Tuning a nanobody against MacB

The target was the ATP-binding domain of MacB, a bacterial macrolide export protein.

Target sequence: MLLNLSHIYKDYQQEKLVVPVLKDVSLSVEEGEYVAIMGPSGSGKTTLMNIIGCLDLPTSGSYELAGQDVLQCKDRELADVRLNSIGFVFQSFHLLPRESALENVALPLIYAGVKKPDREKRAAAALDRVGLADRVEFKPTQLSGGQKQRVAIARAMVNNPKILLADEPTGALDSKSGRQIMELFDRLNEEGVTIVMITHDAKIASYAKRVIHIIDGEIEEAAE

Starting nanobody sequence: QLQLVESGGGLVQPGGSLRLSCEASGFTFRINNMGWYRQAPGKQRELVAFIVAEGGTAYADSVKGRFTISRDNAKNTVYLQMNSLRPEDTAIYYCATDGRYLIWDASGVDYWGKGTPVTVSS

Structure prediction before any mutation:
């Protein structure tokens, strides 16, 4: 069991204003799984992703990731979990525009305290893994959308996370580039990488081996 | 780094309308909750409207039915449509987030824009 969410509720409260989002969500993921979480706008899938990614905490319930009780973590410990256990891939890439592909990929290693010679070596290897060995010095403005997402995937993988967490990873890409990114995810999963992907697109969700639906803050996973 | 830039304020007569905008940069807008606050002269800052990443909203009782918060994730912008404005709505309006500057940082730090003034008077 790599990831276990149990009876997760999430309400956002600011002063007296409350917005309930998640209602009794339970989910477990084993190492090497490839899971898609599907739902319409407003379903809670983004909030669930934020909880899985340790970017937010549930209001109640329990969350264990890689043997660690996430709700017992303080802010610094949560940042360490995000840094060491979770690789993030976002729809809009979130690359630093003035930094090269190499520098973008090395960013998590800087936060991990890895010295410059080693982090550059590892970042270059990660870029090679995604087919960009000849683009390490390119800045985001010199890269296609598909190449930018490959840089983001290399960045997500560079610190050897336990889980790759992807939010609409092809949403900003044309269909050809999107297929190439999904083929890269397939290869990473075949190599043993655990993938959790959030999407509203059934075609993209069908790449996953397990599809979970979320509607109005509740998981709908039909028994088979 | 993280920036929130409000616009759309101004002088309007009672009963009028204004649309405030807040453009965000320097963080992952799509996954963050956003709020509008206001501060009238001599008063404490108060929450007016709140929108979560999922699109769910909540409003202070004093503006419910008159104000609408919305967001456009493609433009990294949150809006406050203010209708049926009253003199009591006169304030500096601030956009805010509990933003996450970098995924690898230790803290979720509240961040505020510089504000846009709204005056409702005859």

The site ran from target strands bearing Y12, Q14, L17 and V19, across the phosphate-binding loop and adjoining helix (G42 to T47), to a largely hydrophobic region around R82, F88, F90 and Y111. Numbering is sequential along each chain and follows no antibody scheme. All structures and changes in binding were predicted by computer, and none was measured. Each candidate was made by mutating the parent, meaning the best binder up to that point.

1. The first candidate combined N33→W in CDR1 with L102→M in CDR3. Binder N33 had rested against target Y12, and binder L102 against target Y111. The variant was predicted to bind more tightly, and it became the parent. W33 now lay against target Q14, while M102 only grazed target R82. CDR2 gained contacts with target L17, V21 and T46, although binder E54 lost a hydrogen bond to T46. The large indole may have helped seat the neighbouring loop, but neither mutation was tested alone.

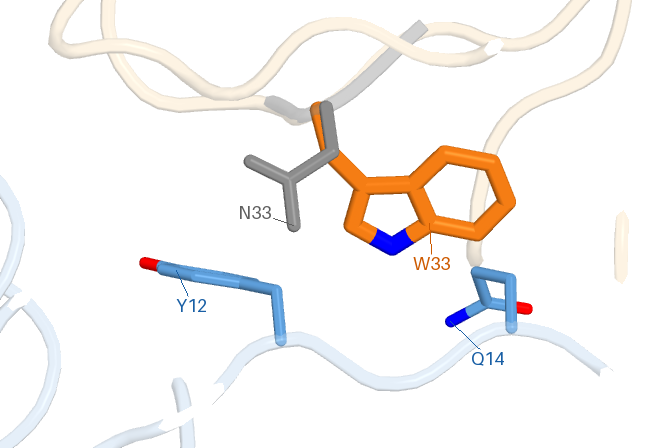
The N33→W mutation near target Y12 and Q14, with the old side chain in gray, the new one in orange and target residues in blue. Each close-up shows one of several predicted models, with close polar atoms joined by dashes; the text goes by what most predictions agree on, which may be fewer bonds.

2. W104→P replaced a CDR3 tryptophan nestled among target L83, L107, P108, Y111 and R155. Judged against the parent, it conferred diminished predicted binding. Proline reached only target Y111, and neighbouring binder I103 lost its backbone hydrogen bond to target R82 while gaining contact with target L55. The small ring probably could not fill this mostly hydrophobic patch, and it may also have bent the loop.

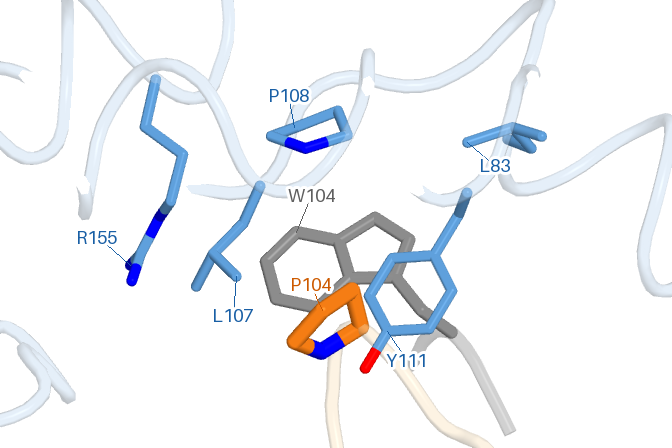
W104→P with target L83, L107, P108, Y111 and R155.

3. D105→N removed the charge from a CDR3 residue whose backbone hydrogen-bonded to target R82. With the mutation introduced, computed affinity held about steady, and the parent was kept. N105 made only glancing contact with R82, suggesting that neither the charge nor that hydrogen bond contributed much.

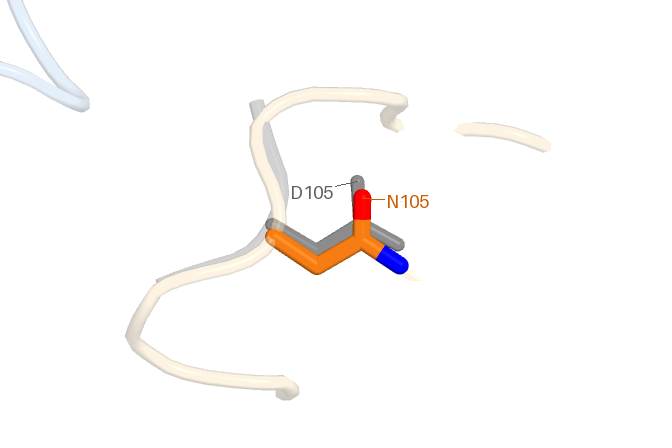
D105→N, with no target residue close enough to be drawn.

4. V52→P altered a CDR2 valine that sat against target Y12 and V19. In this variant, predicted recognition of the target was far poorer than in the parent. Proline touched the same residues, and binder E54 gained a hydrogen bond to the backbone of target K45. However, binder A53 came away from target T46, and binder I31 from target T46 and M49. Proline restricts the backbone and lacks an amide hydrogen, so it may have distorted CDR2 and its surroundings.

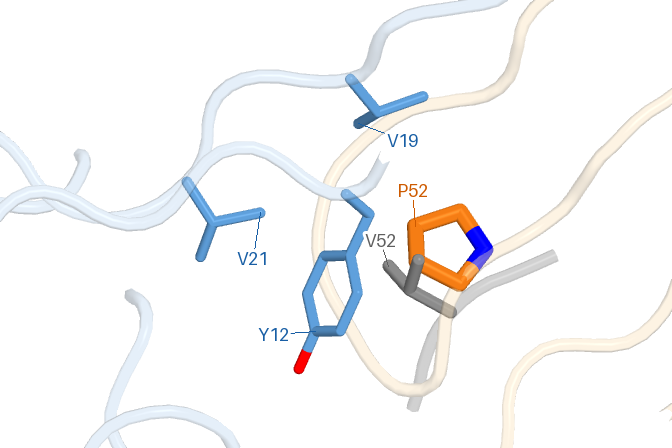
V52→P beside target Y12, V19 and V21.

5. I31→Q changed a CDR1 residue that touched target T46 and M49 and hydrogen-bonded through its backbone to target N50. Modelled in complex with the target, the variant seemed no different as a binder, so the parent stayed. Glutamine kept the backbone bond, added a side-chain bond to N50 and shifted its packing to target F90. Binder F27 engaged target H94, while binder T28 left F90. These gains and losses plausibly cancelled.

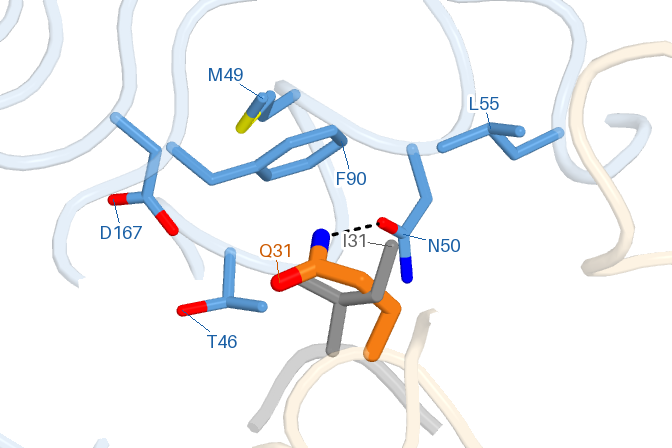
I31→Q among target T46, M49, N50 and F90.

6. D105→A trimmed to a methyl group the aspartate whose backbone bonded to target R82. The variant was expected to bind about as well as the parent and was not carried forward. Alanine preserved the hydrogen bond, which needs only main-chain atoms. Together with the asparagine result, this suggested that the aspartate side chain was dispensable.

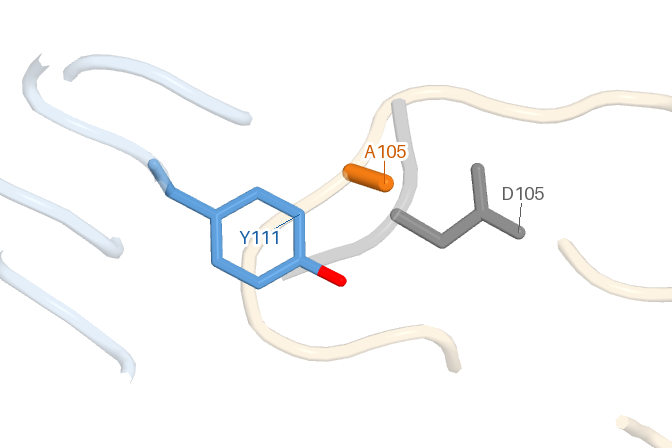
D105→A near target Y111.

7. Y59→N replaced a CDR2 tyrosine that only brushed target L17. Compared with the parent, it conferred essentially no change in predicted binding and was set aside. Asparagine brushed L17 just as lightly. At the rim of the interface, the aromatic ring apparently had little to contribute.

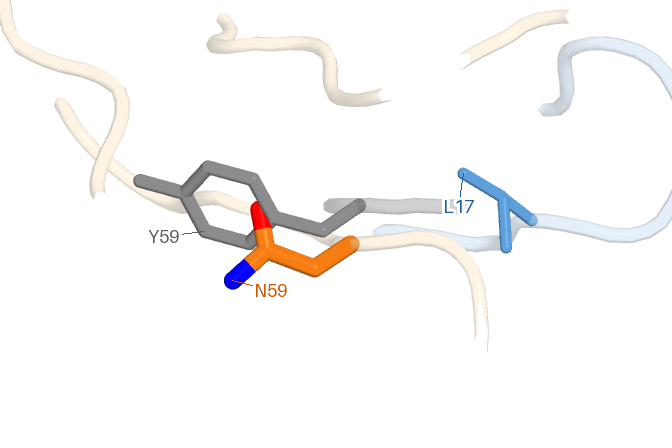
Y59→N near target L17.

8. W33→N + A58→I restored the original CDR1 asparagine and enlarged a CDR2 alanine. In the parent, W33 had leaned on target Q14 and A58 on target L17. With both mutations introduced, predicted affinity fell sharply. No reliable binding arrangement emerged, leaving no contacts to interpret. Losing the indole may have cost packing, and the branched isoleucine may have crowded the target strand, but the effects could not be separated.

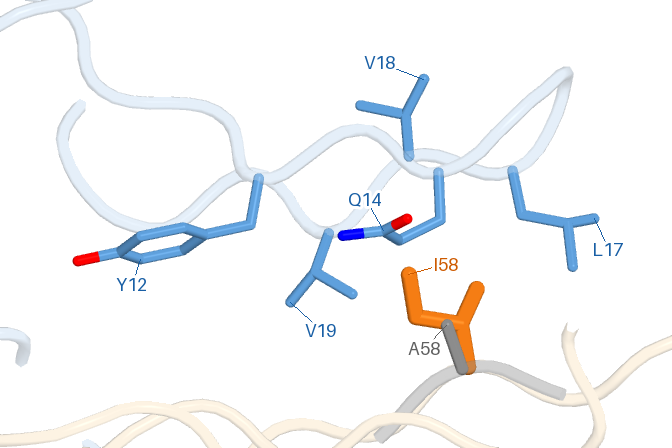
A58→I with target Y12, Q14, L17, V18 and V19.

9. E54→D + I103→L shortened an acid in CDR2 and moved a side-chain branch in CDR3. Binder E54 had lain against target V21, G42, G44, T46 and T47, hydrogen-bonding to the threonines. Binder I103 had touched target F88 and F90, with a backbone bond to target R82. Modelled recognition was about equal to that of the parent, which was retained. D54 hydrogen-bonded to the backbone of target G42, K45, T46 and T47, while L103 reproduced the isoleucine's contacts. Backbone amides in such a loop normally cradle phosphate, which probably explains why either carboxylate fitted.

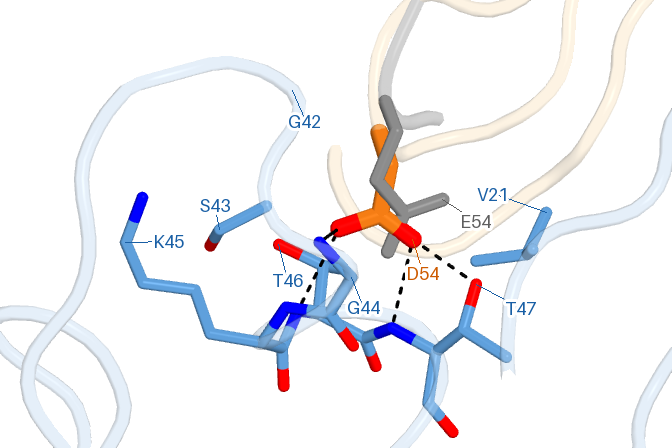
E54→D with target V21 and the stretch from G42 to T47.

10. W104→V put a small branched side chain where tryptophan had spanned target L83, L107, P108, Y111 and R155. In the modelled complex, the variant appeared to be a weaker binder than the parent. Like proline, valine retained only target Y111, and binder I103 again lost its backbone bond to target R82. The shared pattern pointed to lost size and reach as the likelier cause in both cases.

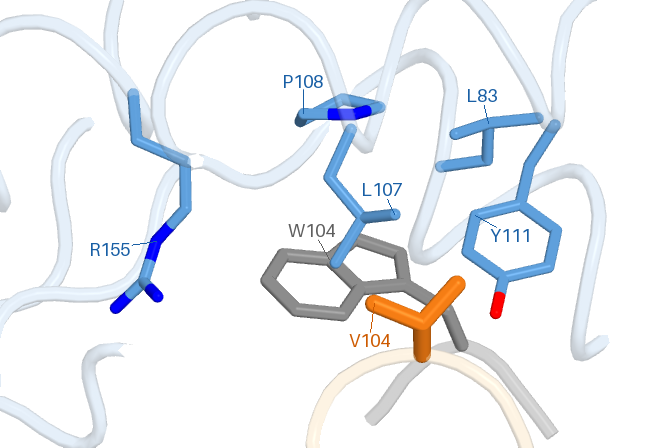
W104→V with target L83, L107, P108, Y111 and R155.

11. T28→Q + I31→T changed CDR1, where T28 had touched target F90 and H94, and I31 had met target T46, M49 and N50. The variant was predicted to bind about as tightly as the parent and was not adopted. Q28 only skimmed target L55 and H94, while T31 kept the isoleucine's contacts. Binder M102 gained a backbone hydrogen bond to target R82. Threonine branches like isoleucine, which may have let it occupy the same space.

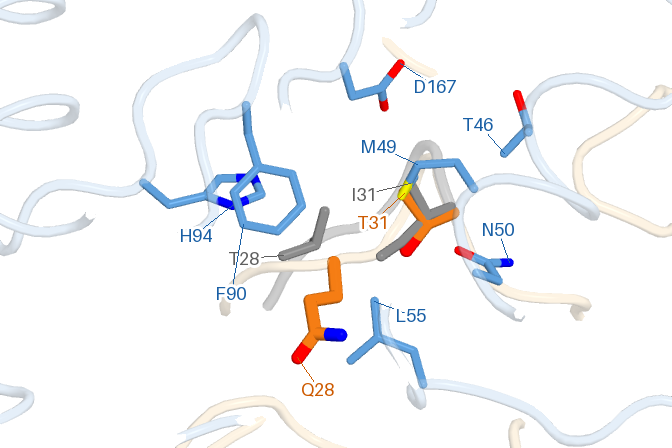
T28→Q + I31→T among target T46, M49, N50, L55, F90 and H94.

12. E54→M + I103→F replaced the acid bonded to target T46 and T47, along with the isoleucine lying against target F88 and F90. Relative to the parent, the pair conferred greatly diminished predicted binding. The binder could no longer be placed on the target with confidence. Methionine cannot reproduce a carboxylate's hydrogen bonds, and phenylalanine may have been too bulky where isoleucine and leucine fitted. Either or both could have been responsible.

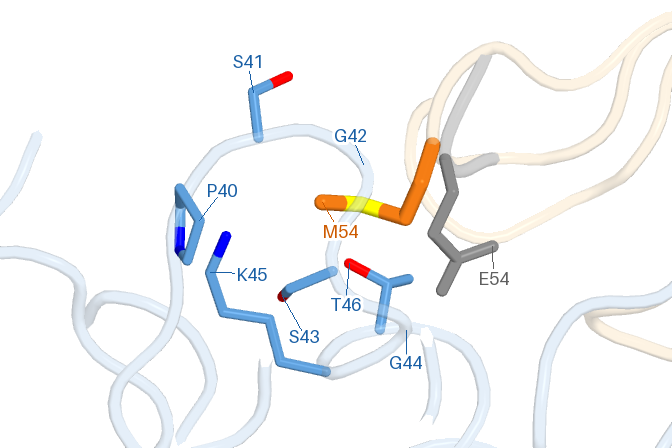
E54→M, with the variant laid onto the parent's pose, beside target P40 to T46.

13. I103→K placed a positive charge at the position that touched target F88 and F90 and bonded through its backbone to target R82. With lysine introduced, computed affinity fell below the parent's. K103 found no lasting contact. Binder T28 also left target F90, binder I31 left target M49, and binder Y101 lost its hydrogen bond to target D56. A cation was probably unwelcome on an aromatic, hydrophobic surface flanked by arginine.

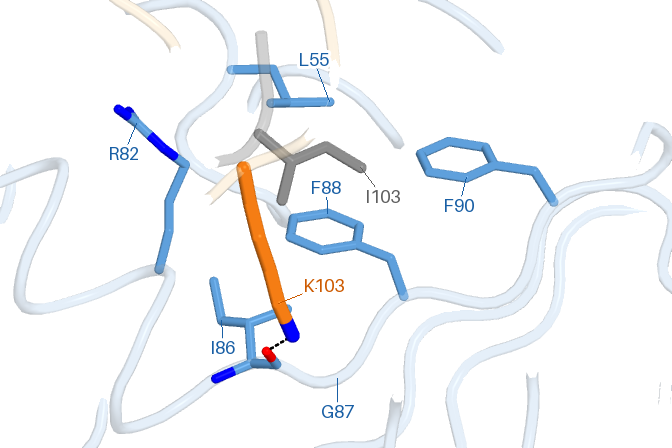
I103→K with target L55, R82, F88 and F90.

14. V52→L lengthened the side chain resting on target Y12 and V19. Predicted recognition in this variant was poorer than in the parent. Leucine kept those contacts, and binder R30 gained a hydrogen bond to target Q91, but binder E54 lost its packing against target V21 and T47. As with proline, the losses appeared at other residues, suggesting that valine's compact shape helped position the rest of CDR2.

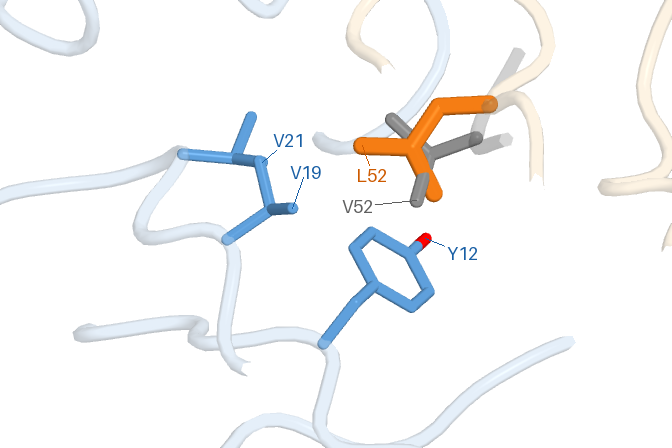
V52→L beside target Y12, V19 and V21.

15. D110→K reversed the charge of a CDR3 residue that had no persistent contact with the target. The variant was expected to bind more tightly than the parent, and it became the new parent. K110 only grazed target Q14, so direct contacts did not explain the gain. Longer-range electrostatics or a shift in the preferred shape of CDR3 might have contributed.

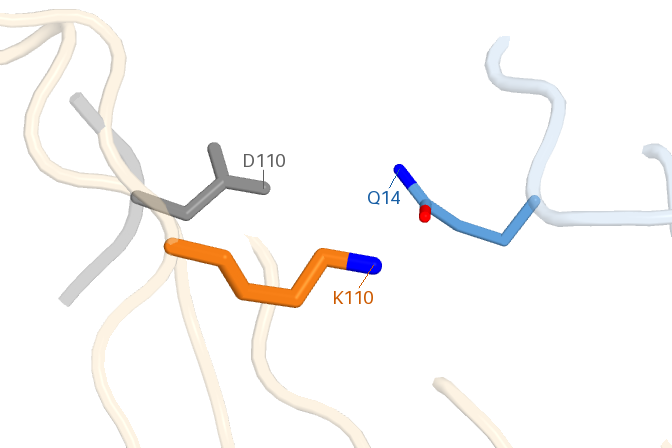
D110→K near target Q14.

16. F50→Y added a hydroxyl to a CDR2 ring that lay across target Y12, Q14, L17 and V19. Modelled with the target, the variant seemed neither a stronger nor a weaker binder, and the parent stood. Tyrosine hydrogen-bonded to the backbone of target Y12 and L17 and kept the packing except against Y12. The new bonds may only have repaid the cost of stripping water from the hydroxyl.

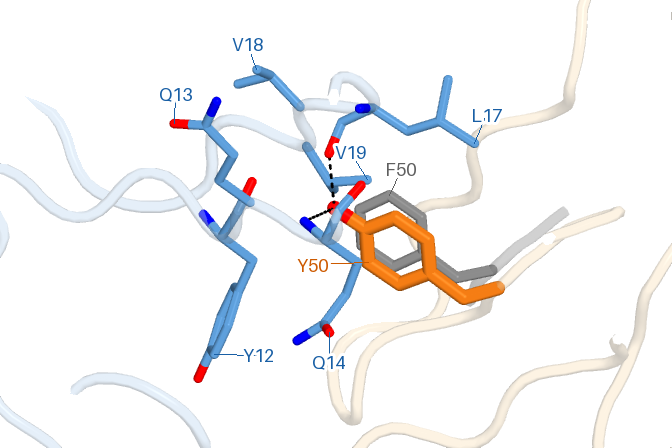
F50→Y with target Y12, Q14, L17 and V19.

The best design overall was candidate 15, carrying N33→W + L102→M + D110→K. It was predicted to bind far better than the starting nanobody.

Final sequence: QLQLVESGGGLVQPGGSLRLSCEASGFTFRINWMGWYRQAPGKQRELVAFIVAEGGTAYADSVKGRFTISRDNAKNTVYLQMNSLRPEDTAIYYCATDGRYMIWDASGVKYWGKGTPVTVSS

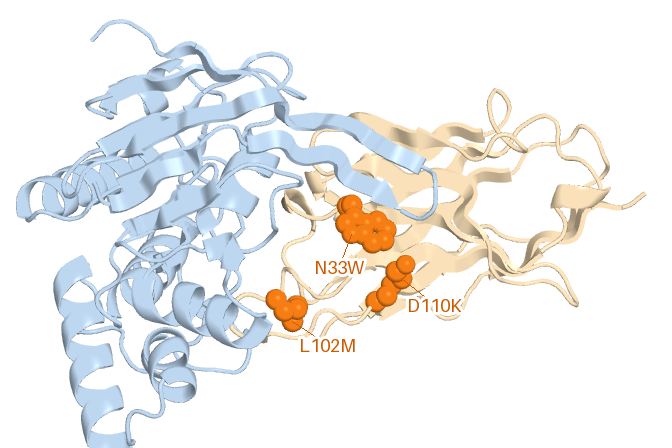
The whole final complex, with the target in pale blue, the binder in pale orange and the side chains that differ from the start as orange spheres.

For this face of MacB, the predictions favored a binder that held all three parts of the site. At the phosphate-binding loop, they favored an acid at binder position 54, either glutamate or aspartate, although this position was only changed together with 103. In the hydrophobic region, they favored isoleucine or leucine at binder 103 against target F88 and F90, and a large tryptophan at binder 104 against target L107, P108, Y111 and R155. Along the strands, they favored valine at binder 52, with either phenylalanine or tyrosine at 50. Binder W33 and M102 were favored as a pair, and K110 was favored despite having almost no direct contact.

Binder positions 28, 31, 59 and 105 tolerated the mutations tried, and extra hydrogen bonds did not in themselves improve predicted binding. The predictions argued against proline or leucine at 52, lysine at 103 and small side chains at 104, as well as the combinations W33→N + A58→I and E54→M + I103→F.